# Design review: a nanobody against an Aeromonas RelE/ParE family toxin

The surface this binder covers combines helix faces with a neighboring strand and the chain's first loop. Greasy side chains lie beside polar ones, so a good binder has to satisfy both. The target is a type II toxin-antitoxin system toxin of the RelE/ParE family, from Aeromonas, and the sequence may be one domain of it. The binder is a nanobody. All structures and outcomes here are computed predictions; nothing has been measured.

Target sequence: MNQYYNVQLTDTAINSLAICQNYKAKQLGGDFVAAKAAIAALATSAQNDLASRPLSFPLCMTAVEYGMDNVRERISKDGYRTLFTLDEGTNTVYITLVLHQKQNIVQALYTHCIIR

Starting binder sequence: QVQLQESGGGLVQPGGSLRLSCAASGLLFYLGLMGWFRQAPGKEREFVAMINYDASRIDYADSVKGRFTISRDNGKNTVYLQMDSLKPEDTAVYYCAATENYTPEYRDPSEYSSWGQGTQVTVSS

Computed backbone of the complex, before any changes:
């Protein structure tokens, strides 16, 4: 039995996707059209997975080390992390941050006020 | 933010066809869901069709299923509504709508954060 969740992107997640587009464009030799398409596909794949099976993804251990035990992560085949939380009371997934695994996750968590 | 512009409306005889287009613009890729809604005079805005970015999720209102087809061209950042076998009951202003979120309640207009200005479709004998 499949249950579908609401999947909402926070403003920080939307902003972080723009950063991911720039990072991907650099990897693609400045091809921003291809980068936008790749990041849109990444975000769509994450939304589809998180709408149907958010609990199949593990806790983000970096966030756990900073005292946050409610942050989970999905990692794509090409190394993009989607950080999210789940509110089971409202069946809602909140995507809070998207970044490439080579980016400094601790600095990103501080920058976006996810940890203090 | 996403800006939406509908086109393709007009006057058509019953049994005829129209194709609506919804062009999206903005700096960020459109995420989540895009939908078509319609509003006849004196009635509330009602769901017509929905599509997500990769077309892996598509749904239609029962009243249009089999007659209308939603599609998208992501290279042009445009969503289409092909309307065949049009009936006088299809007369309405048709609106394109968008949200960056996924929601199981995609038939509810309040779930959409961006709207076009609407395009009039009139089906008269």
């Amino acid at each position: 039995m499949n249950q579908y969740y609401n999947v909402q992107l926070t403003d920080t997640a939307i902003n972080s996707l723009a950063i991911c587009q720039n990072y991907k464009a650099k990897q693609l030799g400045g091809d921003f059209v291809a980068a936008k398409a790749a990041i849109a596909a990444l975000a769509t794949s994450a939304q589809n997975d998180l709408a149907s099976r958010p609990l199949s993804f593990p806790l983000c251990m970096t966030a756990v080390e900073y005292g946050m035990d409610n942050v989970r992560e999905r990692i794509s085949k090409d190394g993009y992390r989607t950080l999210f939380t789940l509110d089971e009371g409202t069946n809602t997934v909140y995507i809070t941050l998207v970044l490439h695994q080579k980016q400094n996750i601790v600095q990103a968590l501080y920058t976006h006020c996810i940890i203090r | 933010q996403v800006q939406l512009q509908e086109s393709g409306g007009g006057l058509v005889q019953p049994g005829g066809s129209l194709r609506l287009s919804c062009a999206a613009s903005g700096l960020l890729f459109y995420l989540g869901l895009m939908g078509w809604f319609r509003q006849a005079p004196g009635k509330e805005r009602e769901f017509v069709a929905m599509i997500n970015y990769d077309a892996s999720r598509i749904d239609y209102a029962d009243s249009v299923k089999g007659r209308f087809t939603i599609s998208r061209d992501n290279g042009k950042n445009t969503v289409y509504l092909q309307m065949d076998s049009l009936k006088p009951e299809d007369t309405a202003v048709y609106y394109c709508a968008a949200t960056e979120n996924y929601t199981p309640e995609y038939r509810d207009p309040s779930e959409y954060s961006s709207w076009g200005q609407g395009t009039q479709v009139t089906v008269s004998s």

Numbering runs sequentially along each chain, not by an antibody scheme. In the starting model, binder CDR1 places L28 and L31 against the target's greasy I14, L9, L17 and A43. CDR2 works around target T44 and N48. CDR3 runs beside target Y4 to L9, with binder Y102 pairing backbone to backbone with target V7. Each round below is compared with the parent sequence, meaning the best design so far.

## Round 1: F29Y and P104E

Provided F29Y and P104E are present, the binder's hold on the target is predicted to loosen greatly. The parent sequence stays. In CDR1, F29 only grazes target K36; in CDR3, P104 rests against target Y4, Y5 and N6. The model finds no trustworthy placement for either replacement. A negative charge in place of a nonpolar ring at 104 may be part of the problem, but the two substitutions are not separated.

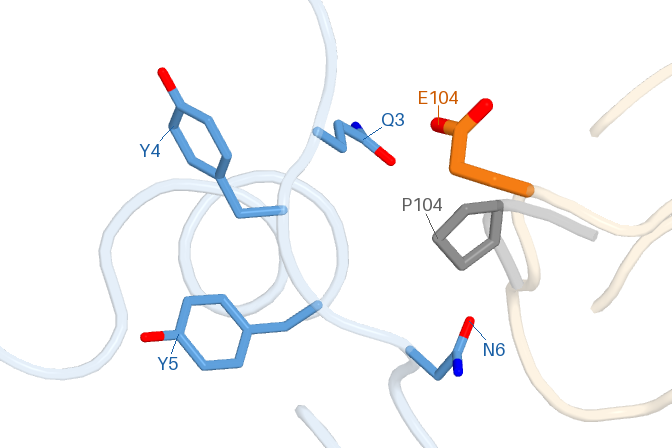
Close-up of P104E, with the old side chain in gray, the new one in orange and target residues Q3, Y4, Y5 and N6 in blue. Throughout, dashed lines are the polar contacts of just the one model drawn; the description keeps to bonds found in a majority of the models.

## Round 2: R57I

Once R57I is in the sequence, predicted affinity will be higher, and the substitution is carried forward. In CDR2, R57 lies on target Y4 and hydrogen-bonds to target N48. I57 gives up both and touches target Q3 instead. Around it, binder D54 now hydrogen-bonds to N48, and the Y102 side chain gains contact with Q3 and a hydrogen bond to its backbone. The backbone bond from binder G32 to target Q47 disappears. One inference is that removing the bulky, charged arginine leaves N48 available to D54.

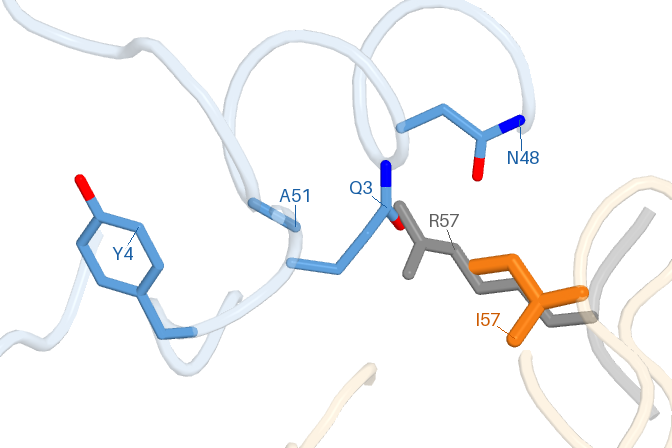
Close-up of R57I beside target residues Q3, Y4, N48 and A51.

## Round 3: F29Y and D54E

What F29Y and D54E together do to binding is, by prediction, weaken it severely, so the parent sequence stays. There, F29 lies against target L17 and Q21, while D54 in CDR2 touches target T44 and hydrogen-bonds to N48. Neither new side chain settles into a reliable position. D54E keeps the charge and adds length, so crowding near T44 and N48 is a possible reason. F29Y could equally contribute.

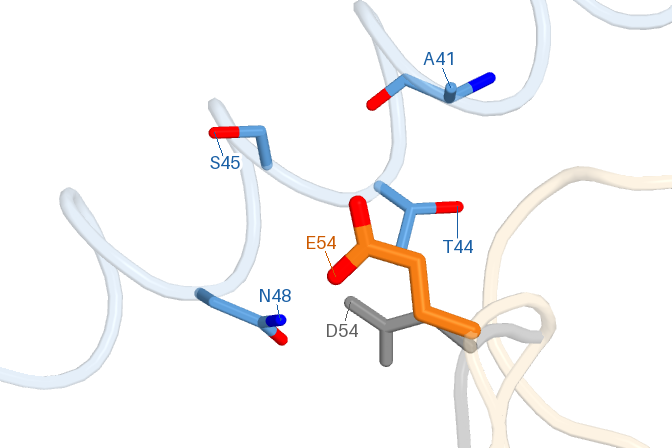
Close-up of D54E beside target residues A41, T44, S45 and N48.

## Round 4: F29Y and Y102I

With F29Y and Y102I introduced, the binder's predicted affinity for the target falls far, and the pair is dropped. F29 starts from the same contacts with target L17 and Q21. In CDR3, Y102 touches target Q3, Q47 and A51, hydrogen-bonds to the backbone of Q3 and pairs through its own backbone with V7. The model gives no dependable arrangement for Y29 or I102. Isoleucine is greasy but lacks tyrosine's aromatic ring and polar group, a plausible though unisolated cause.

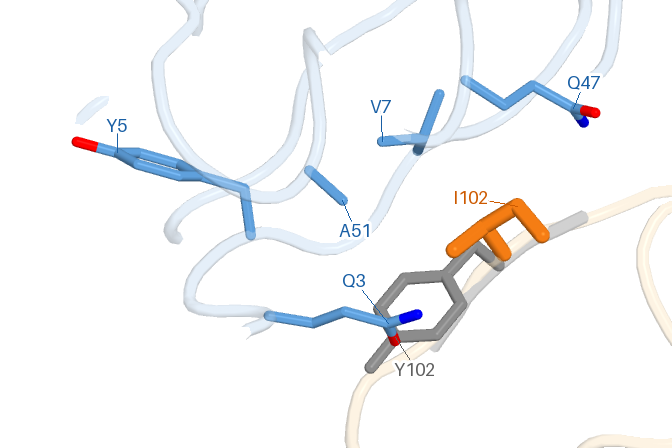
Close-up of Y102I beside target residues Q3, Y5, V7, Q47 and A51.

## Round 5: N52Y

Given N52Y, the variant is expected to fall far short of the parent sequence in binding the target. It is not kept. N52, in CDR2, is a small polar residue that hydrogen-bonds to target N48. Y52 has no position the model can vouch for. The likely reason is size: a large aromatic side chain replaces a compact one at a polar contact.

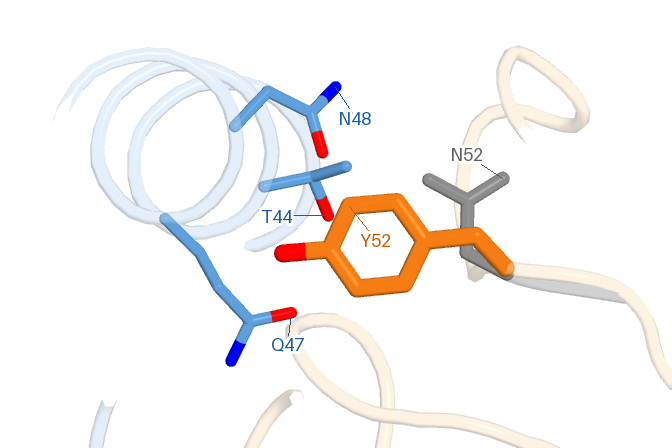
Close-up of N52Y, with the variant laid onto the earlier design's pose, beside target residues T44, Q47 and N48.

## Round 6: E100S and P104R

E100S and P104R vs. the parent sequence (predicted binding): a large advantage to the variant, which becomes the new parent. Both changes are in CDR3. E100 makes a backbone hydrogen bond to target Q47; S100 has only faint contact with L9 and Q47. P104 lies on target Y4, Y5 and N6; R104 keeps Y4 and adds a backbone hydrogen bond to N6.

Elsewhere, binder L28 reaches target I14 and L17, and Y30 hydrogen-bonds to Q21. In exchange, Y53 leaves T44, I57 leaves Q3, and the N101 side chain loses its bond to the backbone of L9. Arginine's long, polar side chain may suit the edge near Y4 and N6, but the pair shares the credit.

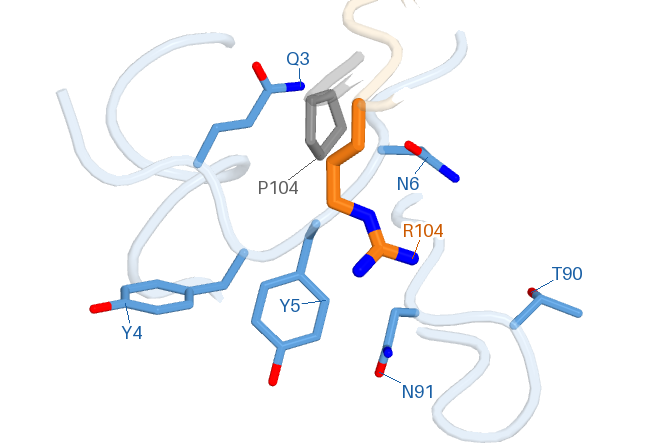
Close-up of P104R beside target residues Q3, Y4, Y5, N6, T90 and N91.

## Round 7: T103S

Provided T103S is present, the binder's hold on the target is predicted to stay about the same. The parent sequence is retained. T103, in CDR3, has only light contact with target Q3 and N6, and S103 has the same. The substitution removes one methyl group and keeps the hydroxyl, so a small effect is chemically reasonable.

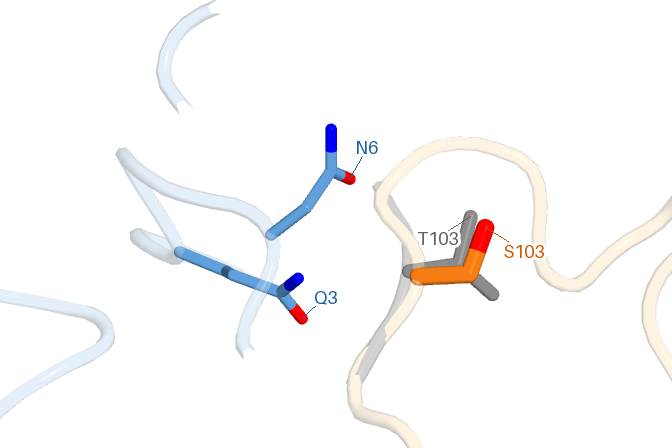
Close-up of T103S beside target residues Q3 and N6.

## Round 8: L31V and Y102T

Once L31V and Y102T are in the sequence, predicted affinity will be far lower, so neither is carried forward. L31, in CDR1, sits against target L9 and L17; V31 makes only weak contact there and with A43 and Q47. In the parent, Y102 touches target Q3, V7, Q47 and N48, hydrogen-bonds to N48 and pairs with V7 through its backbone. T102 keeps that pairing and adds a backbone bond to Q3, but loses the broad side-chain contact.

Binder N52 and D54 also lose their bonds to N48, while Y30 trades A43 for K36. Both replacements are smaller, which may leave the surface less well filled.

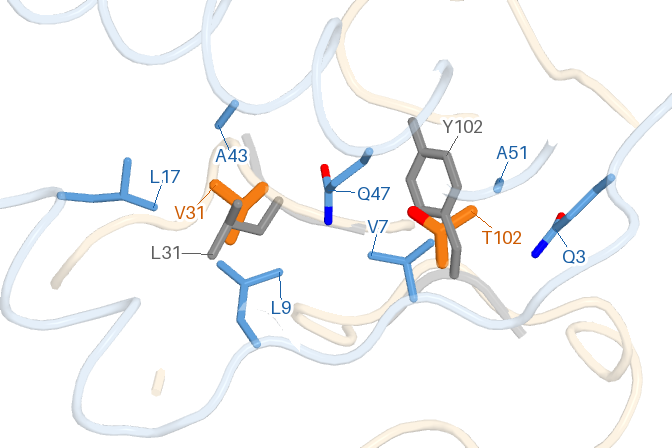
Close-up of Y102T and L31V beside target residues Q3, V7, L9, L17, A43, Q47 and A51.

## Round 9: D54R and Y102A

What D54R and Y102A together do to binding is, by prediction, weaken it severely, and the parent sequence stands. D54 touches target T44 and hydrogen-bonds to N48; Y102 supplies the broad CDR3 contact described above. The model cannot place R54 or A102 with confidence. D54R reverses a charge and Y102A removes an aromatic side chain. Either could do the damage.

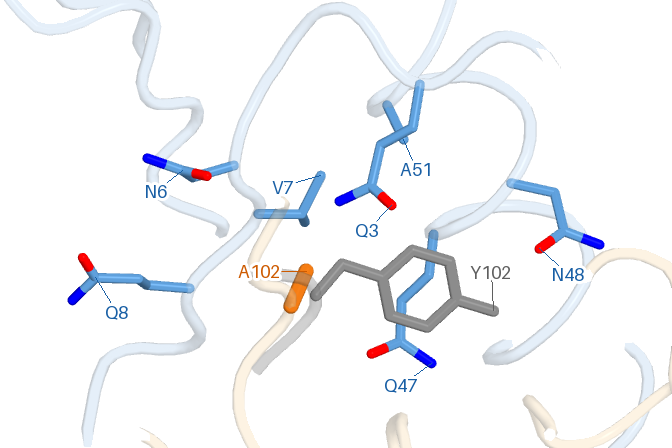
Close-up of Y102A, with the variant laid onto the earlier design's pose, beside target residues Q3, N6, V7, Q8, Q47, N48 and A51.

## Round 10: L31H and Y102L

With L31H and Y102L introduced, the predicted affinity of the binder for the target falls far. The parent sequence is unchanged. H31 has no stable contact where L31 met target L9 and L17. L102 retains the backbone pairing with V7 and touches Q47, but loses Q3 and N48.

Binder Y53 regains T44, and the N101 side chain again bonds to the backbone of L9. Against that, hydrogen bonds from Y30 to Q21, from the G32 backbone to Q47 and from N52 to N48 are lost. A more polar residue facing two leucines is a likely contributor.

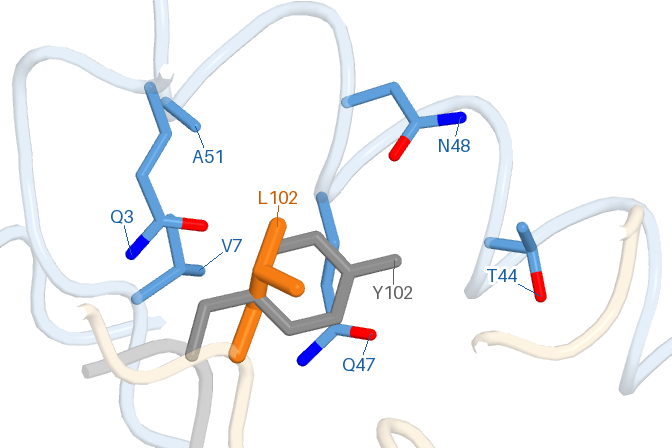
Close-up of Y102L beside target residues Q3, V7, T44, Q47, N48 and A51.

## Round 11: L28V

Given L28V, the variant is expected to fall short of the parent sequence in binding the target, and it is not kept. L28, in CDR1, rests against target I14 and L17. V28 has no lasting contact with the target. Valine is also greasy but smaller, so lost reach is the simplest inference.

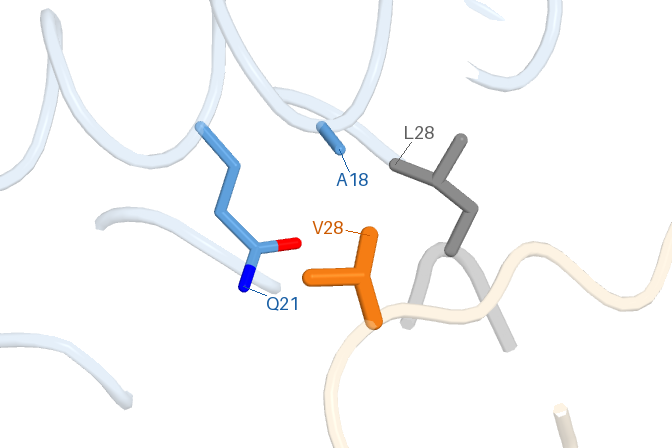
Close-up of L28V, with the old binder laid onto the new pose, beside target residues A18 and Q21.

## Round 12: Y102R and R104L

Y102R and R104L vs. the parent sequence (predicted binding): advantage to the parent, which is retained. R102 keeps the backbone pairing with V7, contacts Q3, V7 and A51, and hydrogen-bonds to Q3 and N48. L104 exchanges Y4 for Q3 and Y5 while keeping the backbone bond to N6. Y53 also touches T44, and the N101 side chain bonds to the backbone of L9. These contacts look ample and do not explain the loss.

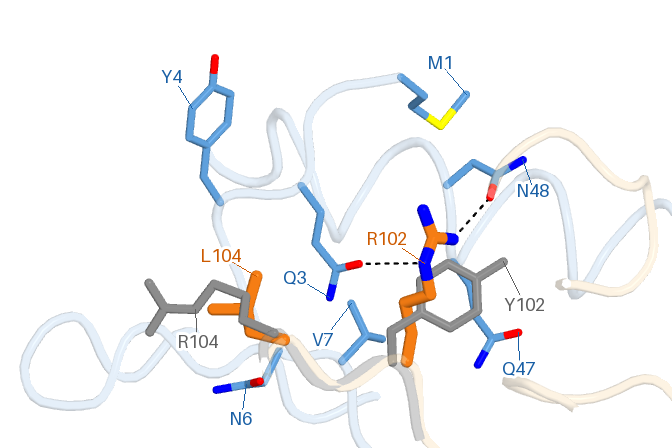
Close-up of Y102R and R104L beside target residues M1, Q3, Y4, N6, V7, Q47 and N48.

## Round 13: N52D and R104F

Provided N52D and R104F are present, the binder's hold on the target is predicted to loosen greatly, and both are dropped. N52 hydrogen-bonds to target N48; R104 lies on Y4 and bonds to N6 through its backbone. Neither replacement has a credible modeled position. N52D adds a negative charge and R104F removes a positive one, but their effects cannot be separated.

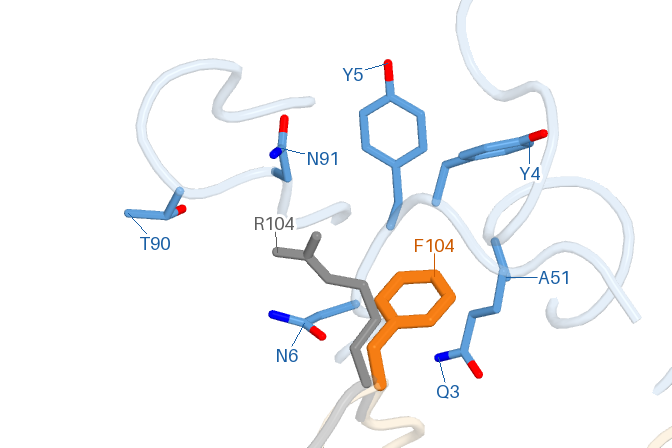
Close-up of R104F, with the variant laid onto the earlier design's pose, beside target residues Q3, Y4, Y5, N6, A51, T90 and N91.

## Round 14: L31R

Once L31R is in the sequence, predicted affinity will be far lower. The parent sequence remains. R31 loses L31's contact with target L9 and L17 and finds no steady substitute. L28 also leaves I14 and L17, and Y30 loses its bond to Q21. Renewed contacts from Y53 to T44 and from the N101 side chain to the L9 backbone do not compensate. Here the substitution stands alone, and a charged side chain facing greasy residues is the probable reason.

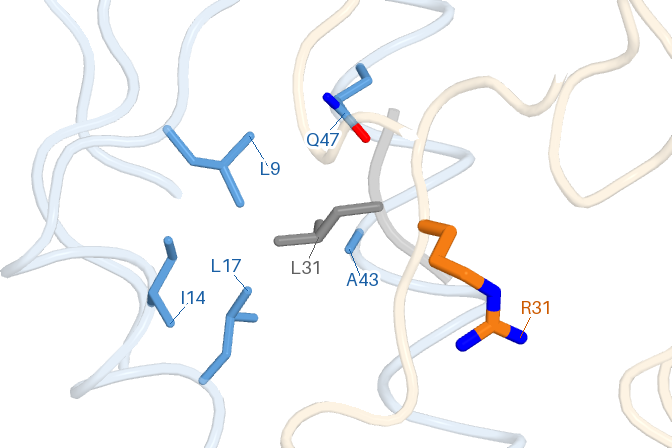
Close-up of L31R beside target residues L9, I14, L17, A43 and Q47.

## Round 15: D54V and N101H

What D54V and N101H together do to binding is, by prediction, weaken it severely, so the parent sequence holds its place. D54 touches T44 and bonds to N48, while N101 in CDR3 rests on target Q8. The model offers no reliable placement for V54 or H101. Valine cannot replace aspartate's polar contact with N48, though N101H may matter as well.

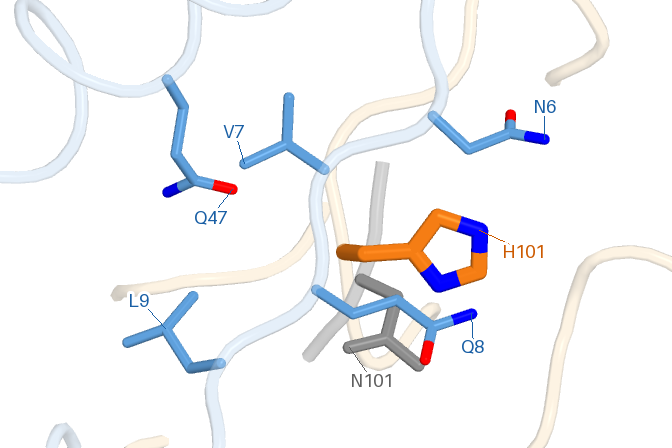
Close-up of N101H beside target residues N6, V7, Q8, L9 and Q47.

## Round 16: Y53E and Y102D

With Y53E and Y102D introduced, the binder's predicted affinity for the target falls far, and neither is kept. Y53, in CDR2, lies on target A40; Y102 spans Q3, V7, Q47 and N48. Both replacements lack a trustworthy position. Each swaps an aromatic ring for a smaller, negatively charged group, a plausible shared cause.

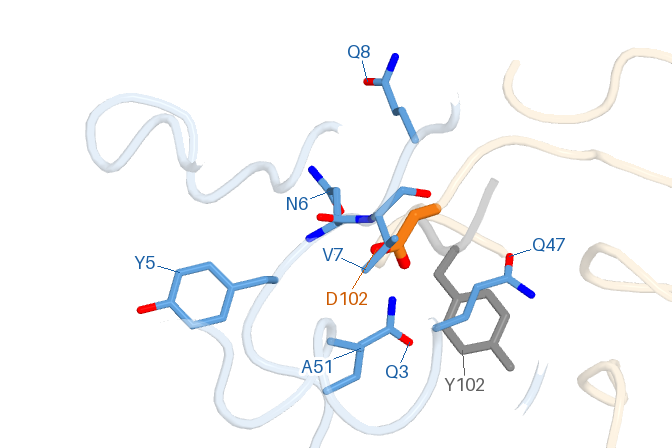
Close-up of Y102D, with the variant laid onto the earlier design's pose, beside target residues Q3, Y5, N6, V7, Q8, Q47 and A51.

## Round 17: S56G

Given S56G, the variant is expected to fall short of the parent sequence in binding the target. S56, in CDR2, hydrogen-bonds to target N48. Glycine has no side chain to do so, and G56 makes no steady contact, which probably accounts for the loss.

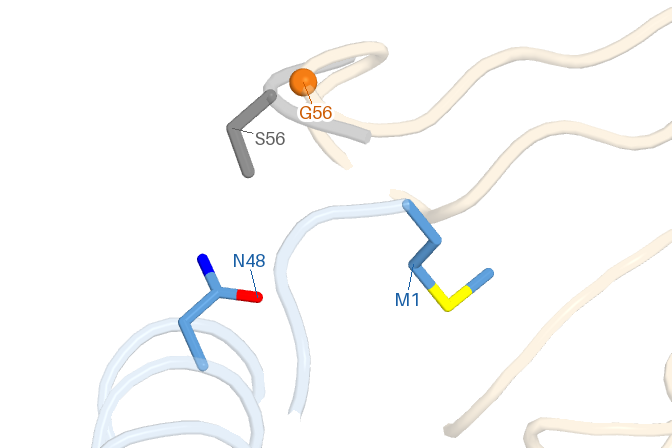
Close-up of S56G beside target residues M1 and N48.

## The final sequence

The best design is the parent from round 6, carrying R57I, E100S and P104R. It is predicted to bind far better than the starting sequence.

Final binder sequence: QVQLQESGGGLVQPGGSLRLSCAASGLLFYLGLMGWFRQAPGKEREFVAMINYDASIIDYADSVKGRFTISRDNGKNTVYLQMDSLKPEDTAVYYCAATSNYTREYRDPSEYSSWGQGTQVTVSS

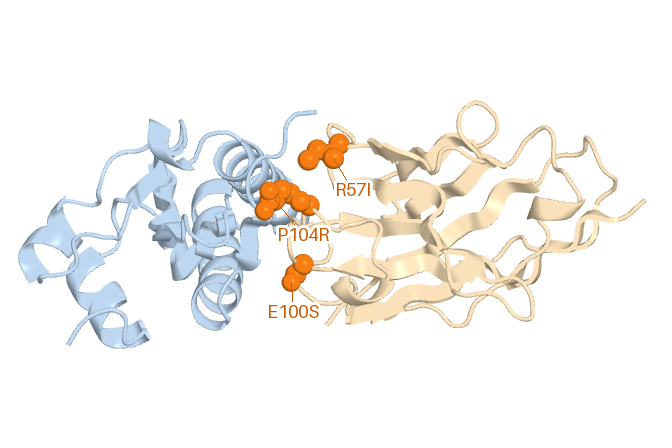
The whole final complex, with the target in pale blue, the binder in pale orange and the side chains that differ from the start as orange spheres.

## What this target wants from a binder

The predictions favor leucine at binder positions 28 and 31, against target I14, L9 and L17. L28V and L31R each lose ground alone; valine and histidine at 31 also fare badly, but only alongside changes at 102.

Around target N48, they favor compact polar residues: N52, D54 and S56. N52Y and S56G are damaging alone, while every change at D54 comes with another substitution. Isoleucine at 57 is preferred to arginine.

In CDR3, tyrosine at 102 is the safest choice. Six replacements all accompany losses, though never alone, and even arginine with many contacts does not rescue its pair. At 104, arginine belongs to the best design, while glutamate, leucine and phenylalanine appear only in weaker pairs. Its benefit remains tied to E100S. Position 103 tolerates serine.

The main things to avoid are charge facing the leucines, bulk at 52 and loss of the polar contacts to N48. F29Y also deserves caution, but it is never tested by itself.